# Substitutions at the interface between a helical minibinder and GemA

The binder covers a largely helical surface of the GemA protein from Paenibacillaceae, where a nonpolar patch lies among charged side chains and neighboring loops. The binder itself has 69 residues and meets this surface with two helices. All structures and binding effects described here, however plausible, are computed predictions rather than measurements.

Target sequence: MRTDTSNKTPPQLLKKIWALAKEVGMDEDSVRAITQRMTGQDRLSALSKAEACLIIDAINVYAGKAKSRPRSRISKGQHWKIKQLEKELGWADDPAHLRNFIRKYYKVDHIDWLTPKRASDLIESLKNVLARQQNKHG

Starting binder: PPTIEELEEELFILMAFIMIFLRLAREMSPEERRRIRQRFRRQMRELMRDFREARRREAENGGAGAANQ

The two are predicted to dock like this:
């Protein structure tokens, strides 16, 4: 019987996770992707205190990777284009779709972790998927 | 498909996550530890499979390159 509130993360720790994510430039989708990768679920309110601490440290690992490789960050233009293609593909209502695509083919959890070269490759791949999608109805 | 370099970066991240987990594991319930450990084991197996596939792809392409010798 799980009746103890001591297993659930305190609300202040949840606020700390979101504040940290904002500080390091992670959007909600990135935080939920890390949470699902580490714990198997993306609902932060269901985390235990230990799991919440795990997520805080995981966010810092991702932020450290981005800071240690600043020239590997995608440009704002590339980021915008990838999001536009996601929308045109009809994947905007399922953010897991792009995330799973990126994890399968590029082994990162979010587009912000791609190098500019890999982001260019992703853009071309998404254009090709879109072209095939449109040609089916053609 | 991921390159060897991309897989090496993913391995570094996964190892960092495992180290964080090991440091915090004593604060977790036995059920939490087992669940998270199983997730990392699965992720490591998938990553090693991806490494083997990537090396096989390079061997096939390198075989074409080696034939030029």
């Amino acid at each position: 019987m799980r009746t103890d509130t001591s297993n659930k993360t305190p609300p202040q720790l949840l606020k700390k996770i979101w504040a940290l994510a904002k500080e390091v430039g992670m959007d909600e989708d990135s935080v939920r992707a890390i949470t699902q990768r580490m714990t198997g679920q993306d609902r932060l309110s269901a985390l235990s205190k230990a799991e919440a601490c795990l997520i805080i440290d995981a966010i810092n690992v991702y932020a450290g990777k981005a800071k240690s490789r600043p020239r590997s960050r995608i440009s704002k233009g590339q980021h915008w284009k990838i999001k536009q293609l996601e929308k045109e593909l009809g994947w905007a209502d399922d953010p897991a779709h792009l995330r799973n695509f990126i994890r399968k083919y590029y082994k990162v959890d979010h587009i912000d972790w791609l190098t500019p070269k890999r982001a260019s490759d992703l853009i071309e791949s998404l254009k090709n998927v879109l072209a095939r999608q449109q040609n089916k109805h053609g | 498909p991921p390159t060897i370099e991309e897989l090496e970066e993913e391995l570094f991240i996964l190892m960092a996550f495992i180290m964080i987990f090991l440091r915090l594991a004593r604060e977790m319930s036995p059920e939490e530890r087992r669940r998270i450990r199983q997730r990392f084991r699965r992720q490591m197996r998938e990553l090693m499979r991806d490494f083997r596939e990537a090396r096989r792809r390079e061997a096939e392409n390198g075989g074409a390159g080696a034939a030029n010798q």

In the starting model, the binder's first helix lays I13, A16, F17, I20 and L24 across a patch that includes target M38, L54, V61 and Y62. Its second helix runs past target residues 36 to 40, and its N-terminal end lies near target K107. Substitutions always refer to the binder. Each variant is compared with the baseline, the best design so far, which is initially the starting binder.

1. The predicted affinity of the L14A/D50A variant is far lower than the baseline's. Binder L14 only grazes target R37, whereas D50, on the second helix, forms a salt bridge with target K107. The variant cannot be placed reliably on the target. Losing the charge pair may contribute, as may losing leucine's bulk, but the two effects are not separated.

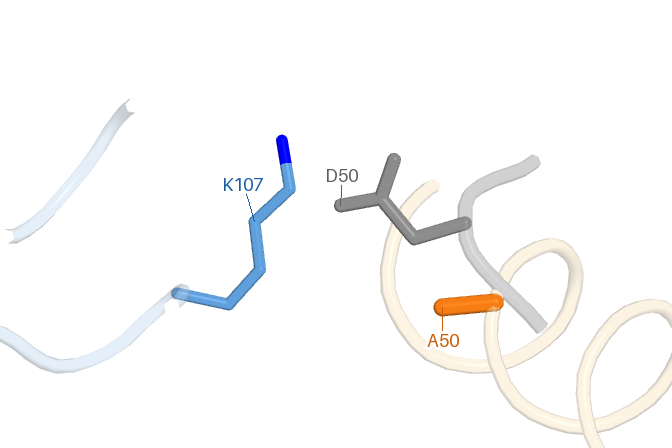
D50A beside target K107, with the old side chain in gray, the new one in orange and target residues in blue. Here and below, any dashes link polar atoms that lie close in one sampled model; the text follows the consensus of the predictions, so the two can differ.

2. After E9H and E32K, the binder is expected to hold the target far more loosely. In the baseline, E9 lightly touches target K65 and R69, while E32 hydrogen-bonds to target S48 close to the like-charged E51. Although lysine might seem a better neighbor for that glutamate, no dependable complex emerges. Removing acidic groups may suit this lysine- and arginine-rich surface poorly.

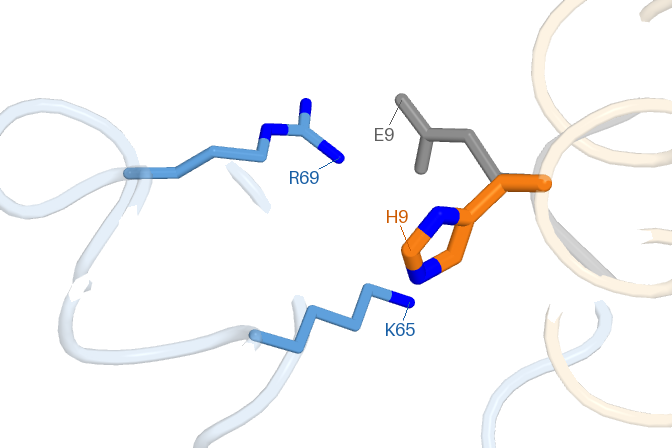
E9H near target K65 and R69, with the variant overlaid on the earlier pose.

3. The modelled grip of the E9Y/F17M/M28V variant loosens sharply, and its position on the target becomes uncertain. Binder F17 normally sits among target R37, M38, A58, V61 and Y62, and M28, in the connecting loop, rests against target A50. A flexible methionine may fill the central site less well than an aromatic ring, although the shorter side chain at 28 and the lost charge at 9 could also matter.

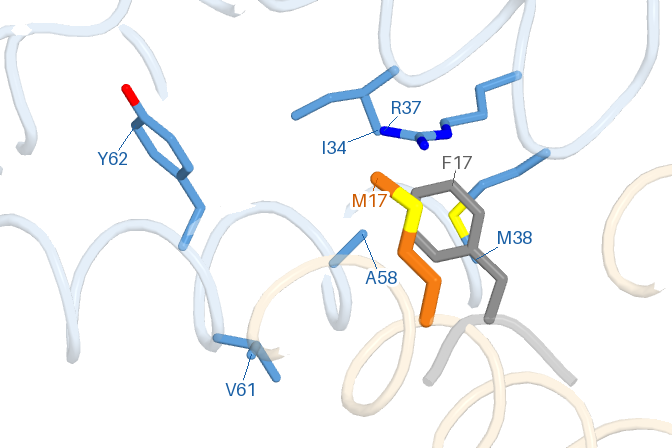
F17M among target I34, R37, M38, A58, V61 and Y62.

4. With F12E, the design is predicted to rank above the baseline as a binder. The phenylalanine, on the first helix, makes no lasting contact with the target, whereas glutamate forms a salt bridge with target K65. The gain plausibly comes from turning an unused nonpolar position into a partner for the basic rim of the site. F12E is carried forward.

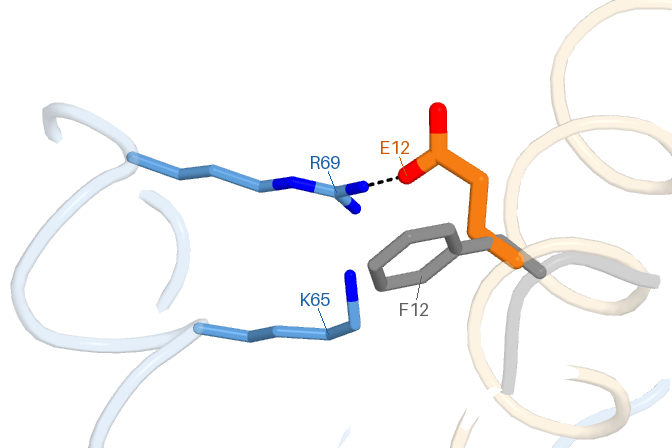
F12E beside target K65 and R69.

5. Once P1M and D50Q are made, the binder is expected to grip more loosely than the baseline. The terminal methionine merely brushes target Y105, where proline had no steady contact. Neutral glutamine gives up the salt bridge from D50 to target K107 and finds no replacement, which is the likelier cause of the decline.

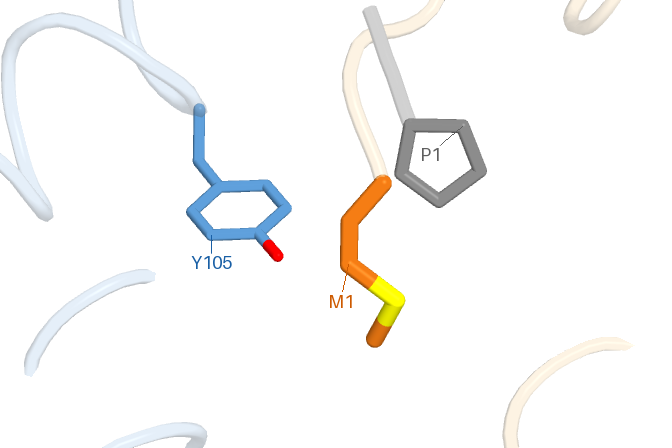
P1M near target Y105.

6. Computed affinity falls far below the baseline's in the A16P/R39N variant. Binder A16 packs against target V61, which proline only skims. R39 hydrogen-bonds to the backbone of target Q36 and R37, while asparagine bonds to that of R37 and M38. The links from binder E12 to target K65 and from binder R35 to target T39 also vanish. Since asparagine still engages the backbone, proline's disturbance of the first helix is the stronger suspect.

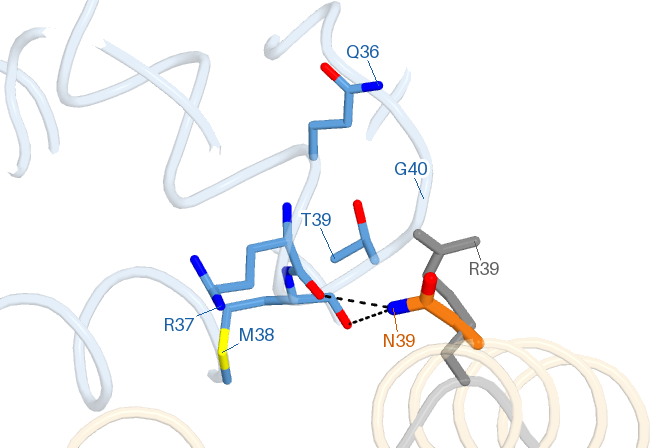
R39N alongside target Q36 through G40.

7. After P1I and I13D, the binder is predicted to hold on much more weakly. Position 1 stays free of steady contacts. I13 lies against target Y62 and K65; aspartate keeps the tyrosine contact and forms salt bridges with target K65 and R71. These apparently fail to repay the cost of stripping water from a carboxylate at the edge of the nonpolar patch.

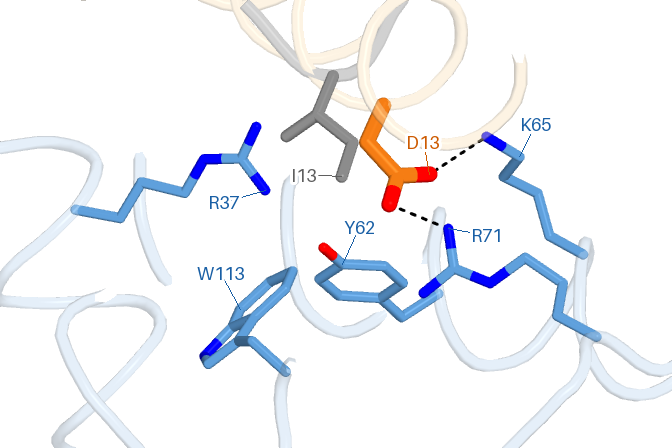
I13D with target R37, Y62, K65, R71 and W113.

8. The computed grip of the F17A/M28E/R39Y variant slackens greatly, leaving no trustworthy bound arrangement. Alanine removes the central ring, glutamate brings charge to where M28 meets target A50 and L54, and tyrosine replaces an arginine bonded to the target backbone. Any of these could be damaging.

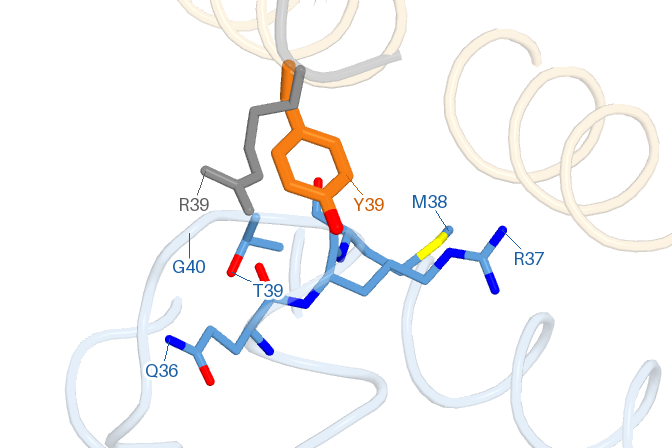
R39Y near target Q36 through G40, with the variant overlaid on the earlier pose.

9. With L24I and F40L, predicted binding surpasses the baseline's. At the end of the first helix, isoleucine keeps leucine's contacts with target C53 and L54 and also reaches A50. On the second helix, L40 touches target M38 more lightly than phenylalanine did. The nonpolar surfaces may fit together better overall, but neither substitution can be credited alone. Both enter the baseline.

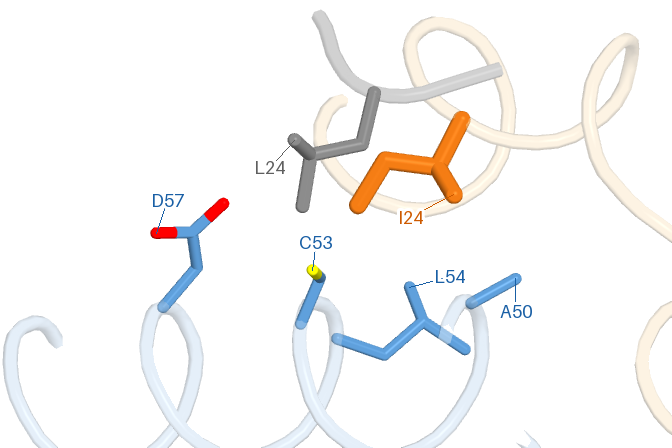
L24I against target A50, C53, L54 and D57.

10. Once P2D, E9D and I20F are made, a far weaker grip is expected. Position 2 loses its faint contacts, while D9 adds salt bridges with target K65 and K76 to that with R69. I20 lies against target L54 and D57, but phenylalanine meets D57 and V61, and the binder shifts. Binder E6, F17 and R23 lose target R118, V61 and D57, respectively. The ring may be too bulky for this site.

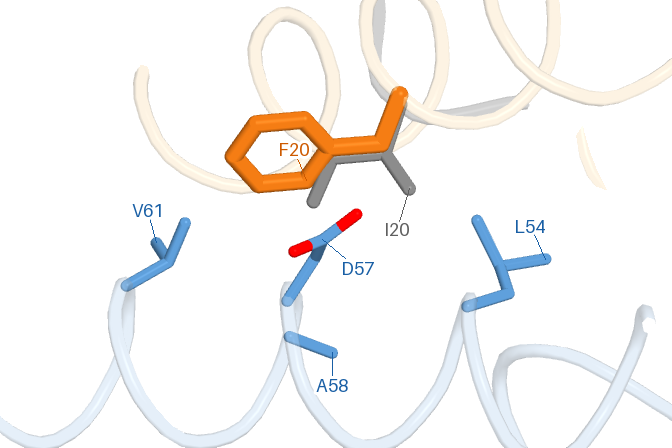
I20F with target L54, D57, A58 and V61, with the old binder overlaid on the new pose.

11. The R39Y variant's predicted affinity is far lower than the baseline's. Arginine hydrogen-bonds to the backbone of target Q36 and R37 and lies along T39 and G40; with tyrosine, the binder finds no well-defined placement. This substitution alone thus suffices for a large loss, probably because a rigid ring cannot present a hydrogen-bond donor to the backbone in the same way.

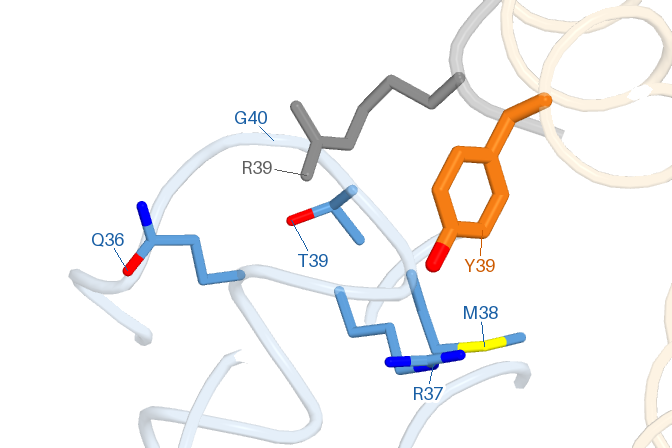
R39Y beside target Q36 through G40.

12. After I24L and M28L, the binder is modelled as holding on more tightly. Position 24 returns to leucine, retaining target C53 and L54 but releasing A50, while L28 covers target A50 and L54 as methionine did. Elsewhere, binder E12 gains a salt bridge with target R69, and binder E32 settles against target E51. The local contacts change too little to explain the gain. Both leucines are kept.

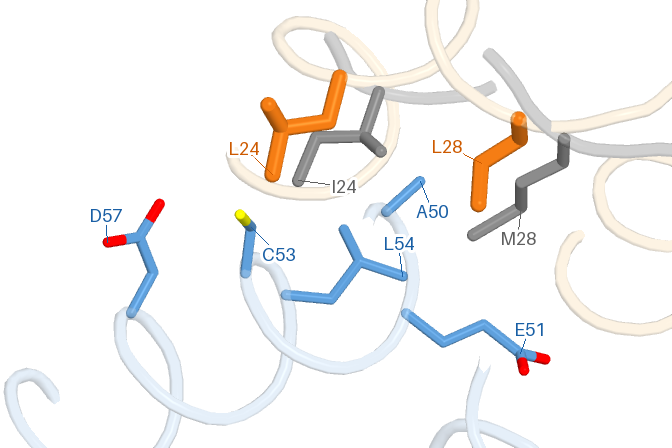
I24L and M28L with target A50, E51, C53, L54 and D57.

13. The predicted grip of the L7P/L24M/E32W variant loosens drastically, and its docking is unresolved. L7 scarcely touches target K107, but proline there could distort the first helix. Methionine puts a more flexible chain where leucine meets target C53 and L54, and bulky tryptophan removes the carboxylate bonded to target S48. Their separate contributions are unknown.

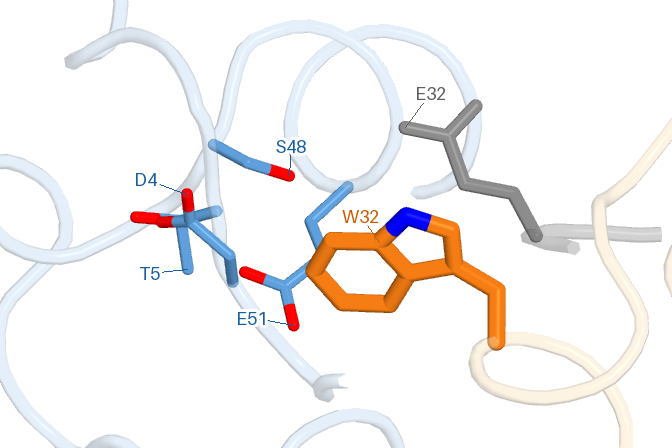
E32W near target D4, T5, S48 and E51.

14. With E9D, E10K and E32T, the design is computed to bind far less well than the baseline. D9 still finds basic partners, but K10 exchanges glutamate's salt bridge with target R37 for a hydrogen bond to the backbone of target K107, and T32 loses the bond to target S48. Binder F17 also parts from target V61 and Y62, and binder D50 from target K107. Charge reversal beside a basic surface may unsettle the central packing.

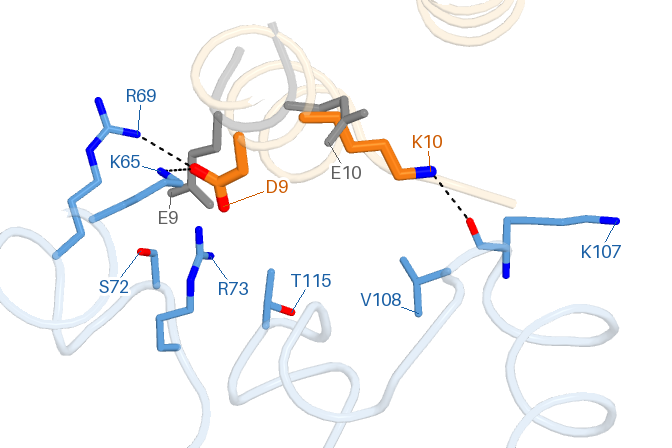
E9D and E10K with target residues including K65, R69, R73 and K107.

15. Once R39L is made, the binder is expected to grip far more loosely, and no convincing complex is obtained. Leucine's side chain cannot donate the hydrogen bonds that arginine makes to the backbone of target Q36 and R37. Together with R39Y, this suggests that nonpolar bulk is no substitute for a well-placed polar group here.

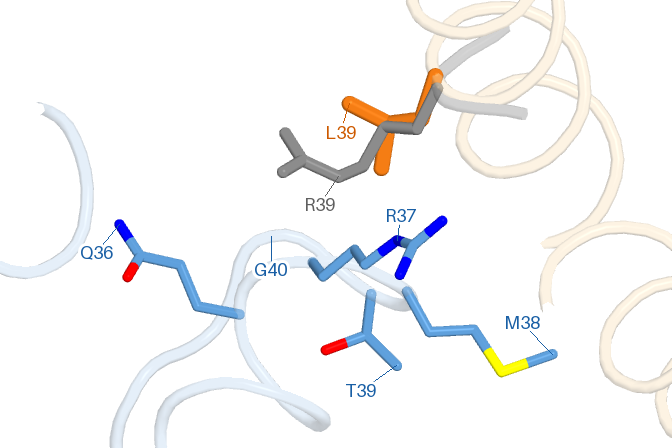
R39L near target Q36 through G40, with the variant overlaid on the earlier pose.

16. The P2T/E10Y/R39N variant's predicted affinity is higher than the baseline's. T2 keeps proline's contact with target K107 and adds a hydrogen bond to the backbone of target Y105. Y10 trades the salt bridge with target R37 for a hydrogen bond through its own backbone, and lies against target R37, K107 and V108. N39 bonds to the backbone of target R37 and M38. Together these seem to outweigh the lost salt bridge between binder R23 and target D57, and all three are retained. Asparagine's acceptability here further implicates A16P in variant 6.

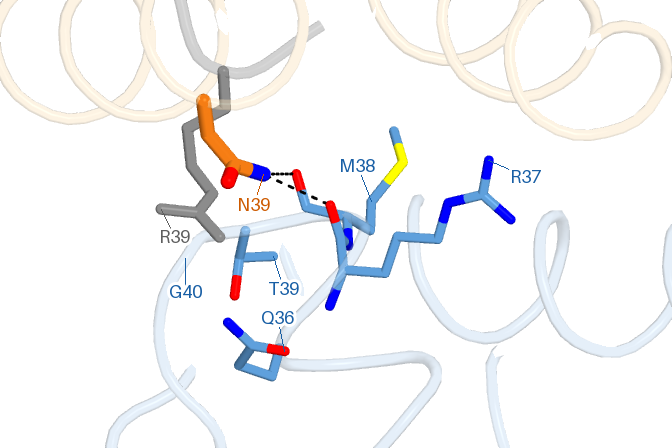
R39N beside target Q36 through G40.

17. After I13R and I36S, the modelled hold is far looser, with no reliable binding geometry. I13 nestles against target R37, Y62 and K65, so arginine would bring positive charge between basic neighbors. Serine shortens a second-helix side chain that rests on target T39. As with I13D, charge at position 13 appears unwelcome, though neither substitution is tested alone.

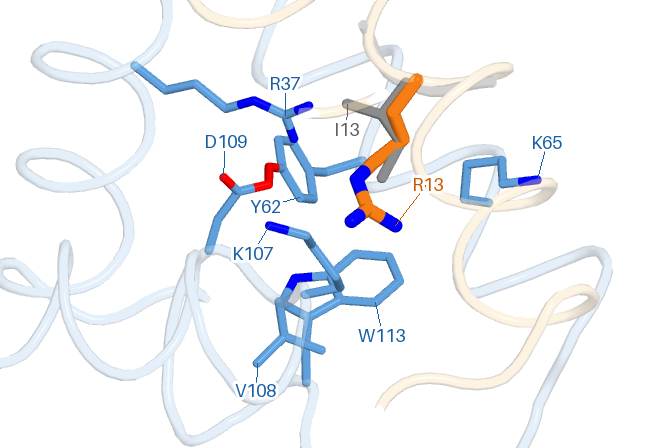
I13R with target residues including R37, Y62 and K65, with the variant overlaid on the earlier pose.

18. The computed grip of the T2W/I13Y/F17I variant weakens greatly, and its orientation is left undetermined. Tryptophan replaces the threonine bonded to target Y105, tyrosine may crowd the space beside target Y62, and isoleucine probably cannot span the site that F17 fills, from target I34 to Y62. The loss cannot be assigned to any one of them.

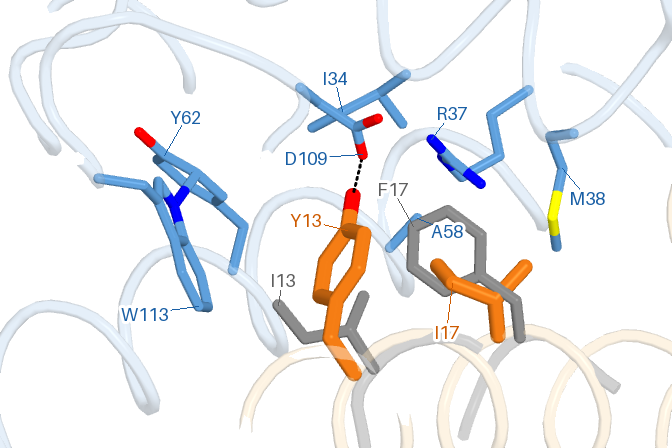
I13Y and F17I with target residues including I34, R37, M38, A58 and Y62.

The best design overall is variant 16, which is predicted to bind far better than the starting binder. It carries P2T, E10Y, F12E, M28L, R39N and F40L.

Final binder: PTTIEELEEYLEILMAFIMIFLRLARELSPEERRRIRQNLRRQMRELMRDFREARRREAENGGAGAANQ

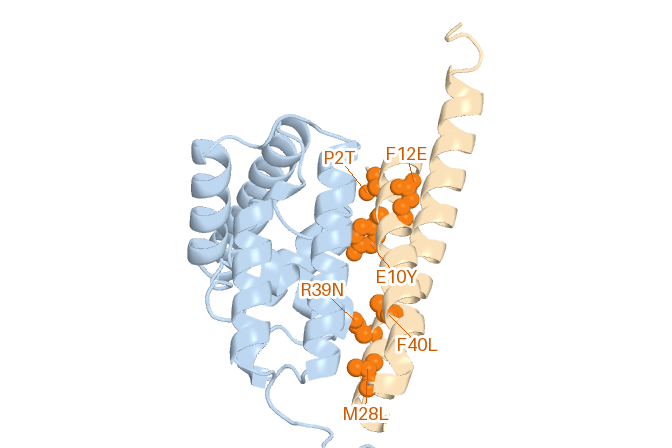
The final complex, with the target in pale blue, the binder in pale orange and side chains that differ from the start as orange spheres.

The predictions favor a binder with a closely fitted nonpolar stripe along its first helix and the following loop. Aromatic F17 occupies the center, flanked by aliphatic I13 and I20 and a small A16, while leucines at 24 and 28 cover the area around target L54. At the rim, glutamates at binder positions 6, 9 and 12 pair with target R118, R69 and K65, and binder D50 pairs with target K107. Binder T2 and Y10, favored in combination with N39, extend the interface around that same lysine.

On the second helix, the models favor a suitably placed hydrogen-bond donor at position 39, asparagine or arginine, which joins binder R35 and Q43 in engaging the target backbone. The clearest substitutions to avoid are tyrosine and leucine at 39. With less certainty, because they come in combinations, the predictions also disfavor proline within the first helix, charge at 13, lysine at 10, extra bulk at 13 or 20, and replacement of F17, E32 or D50. In these models, additional salt bridges do not rescue a variant whose central packing is disturbed.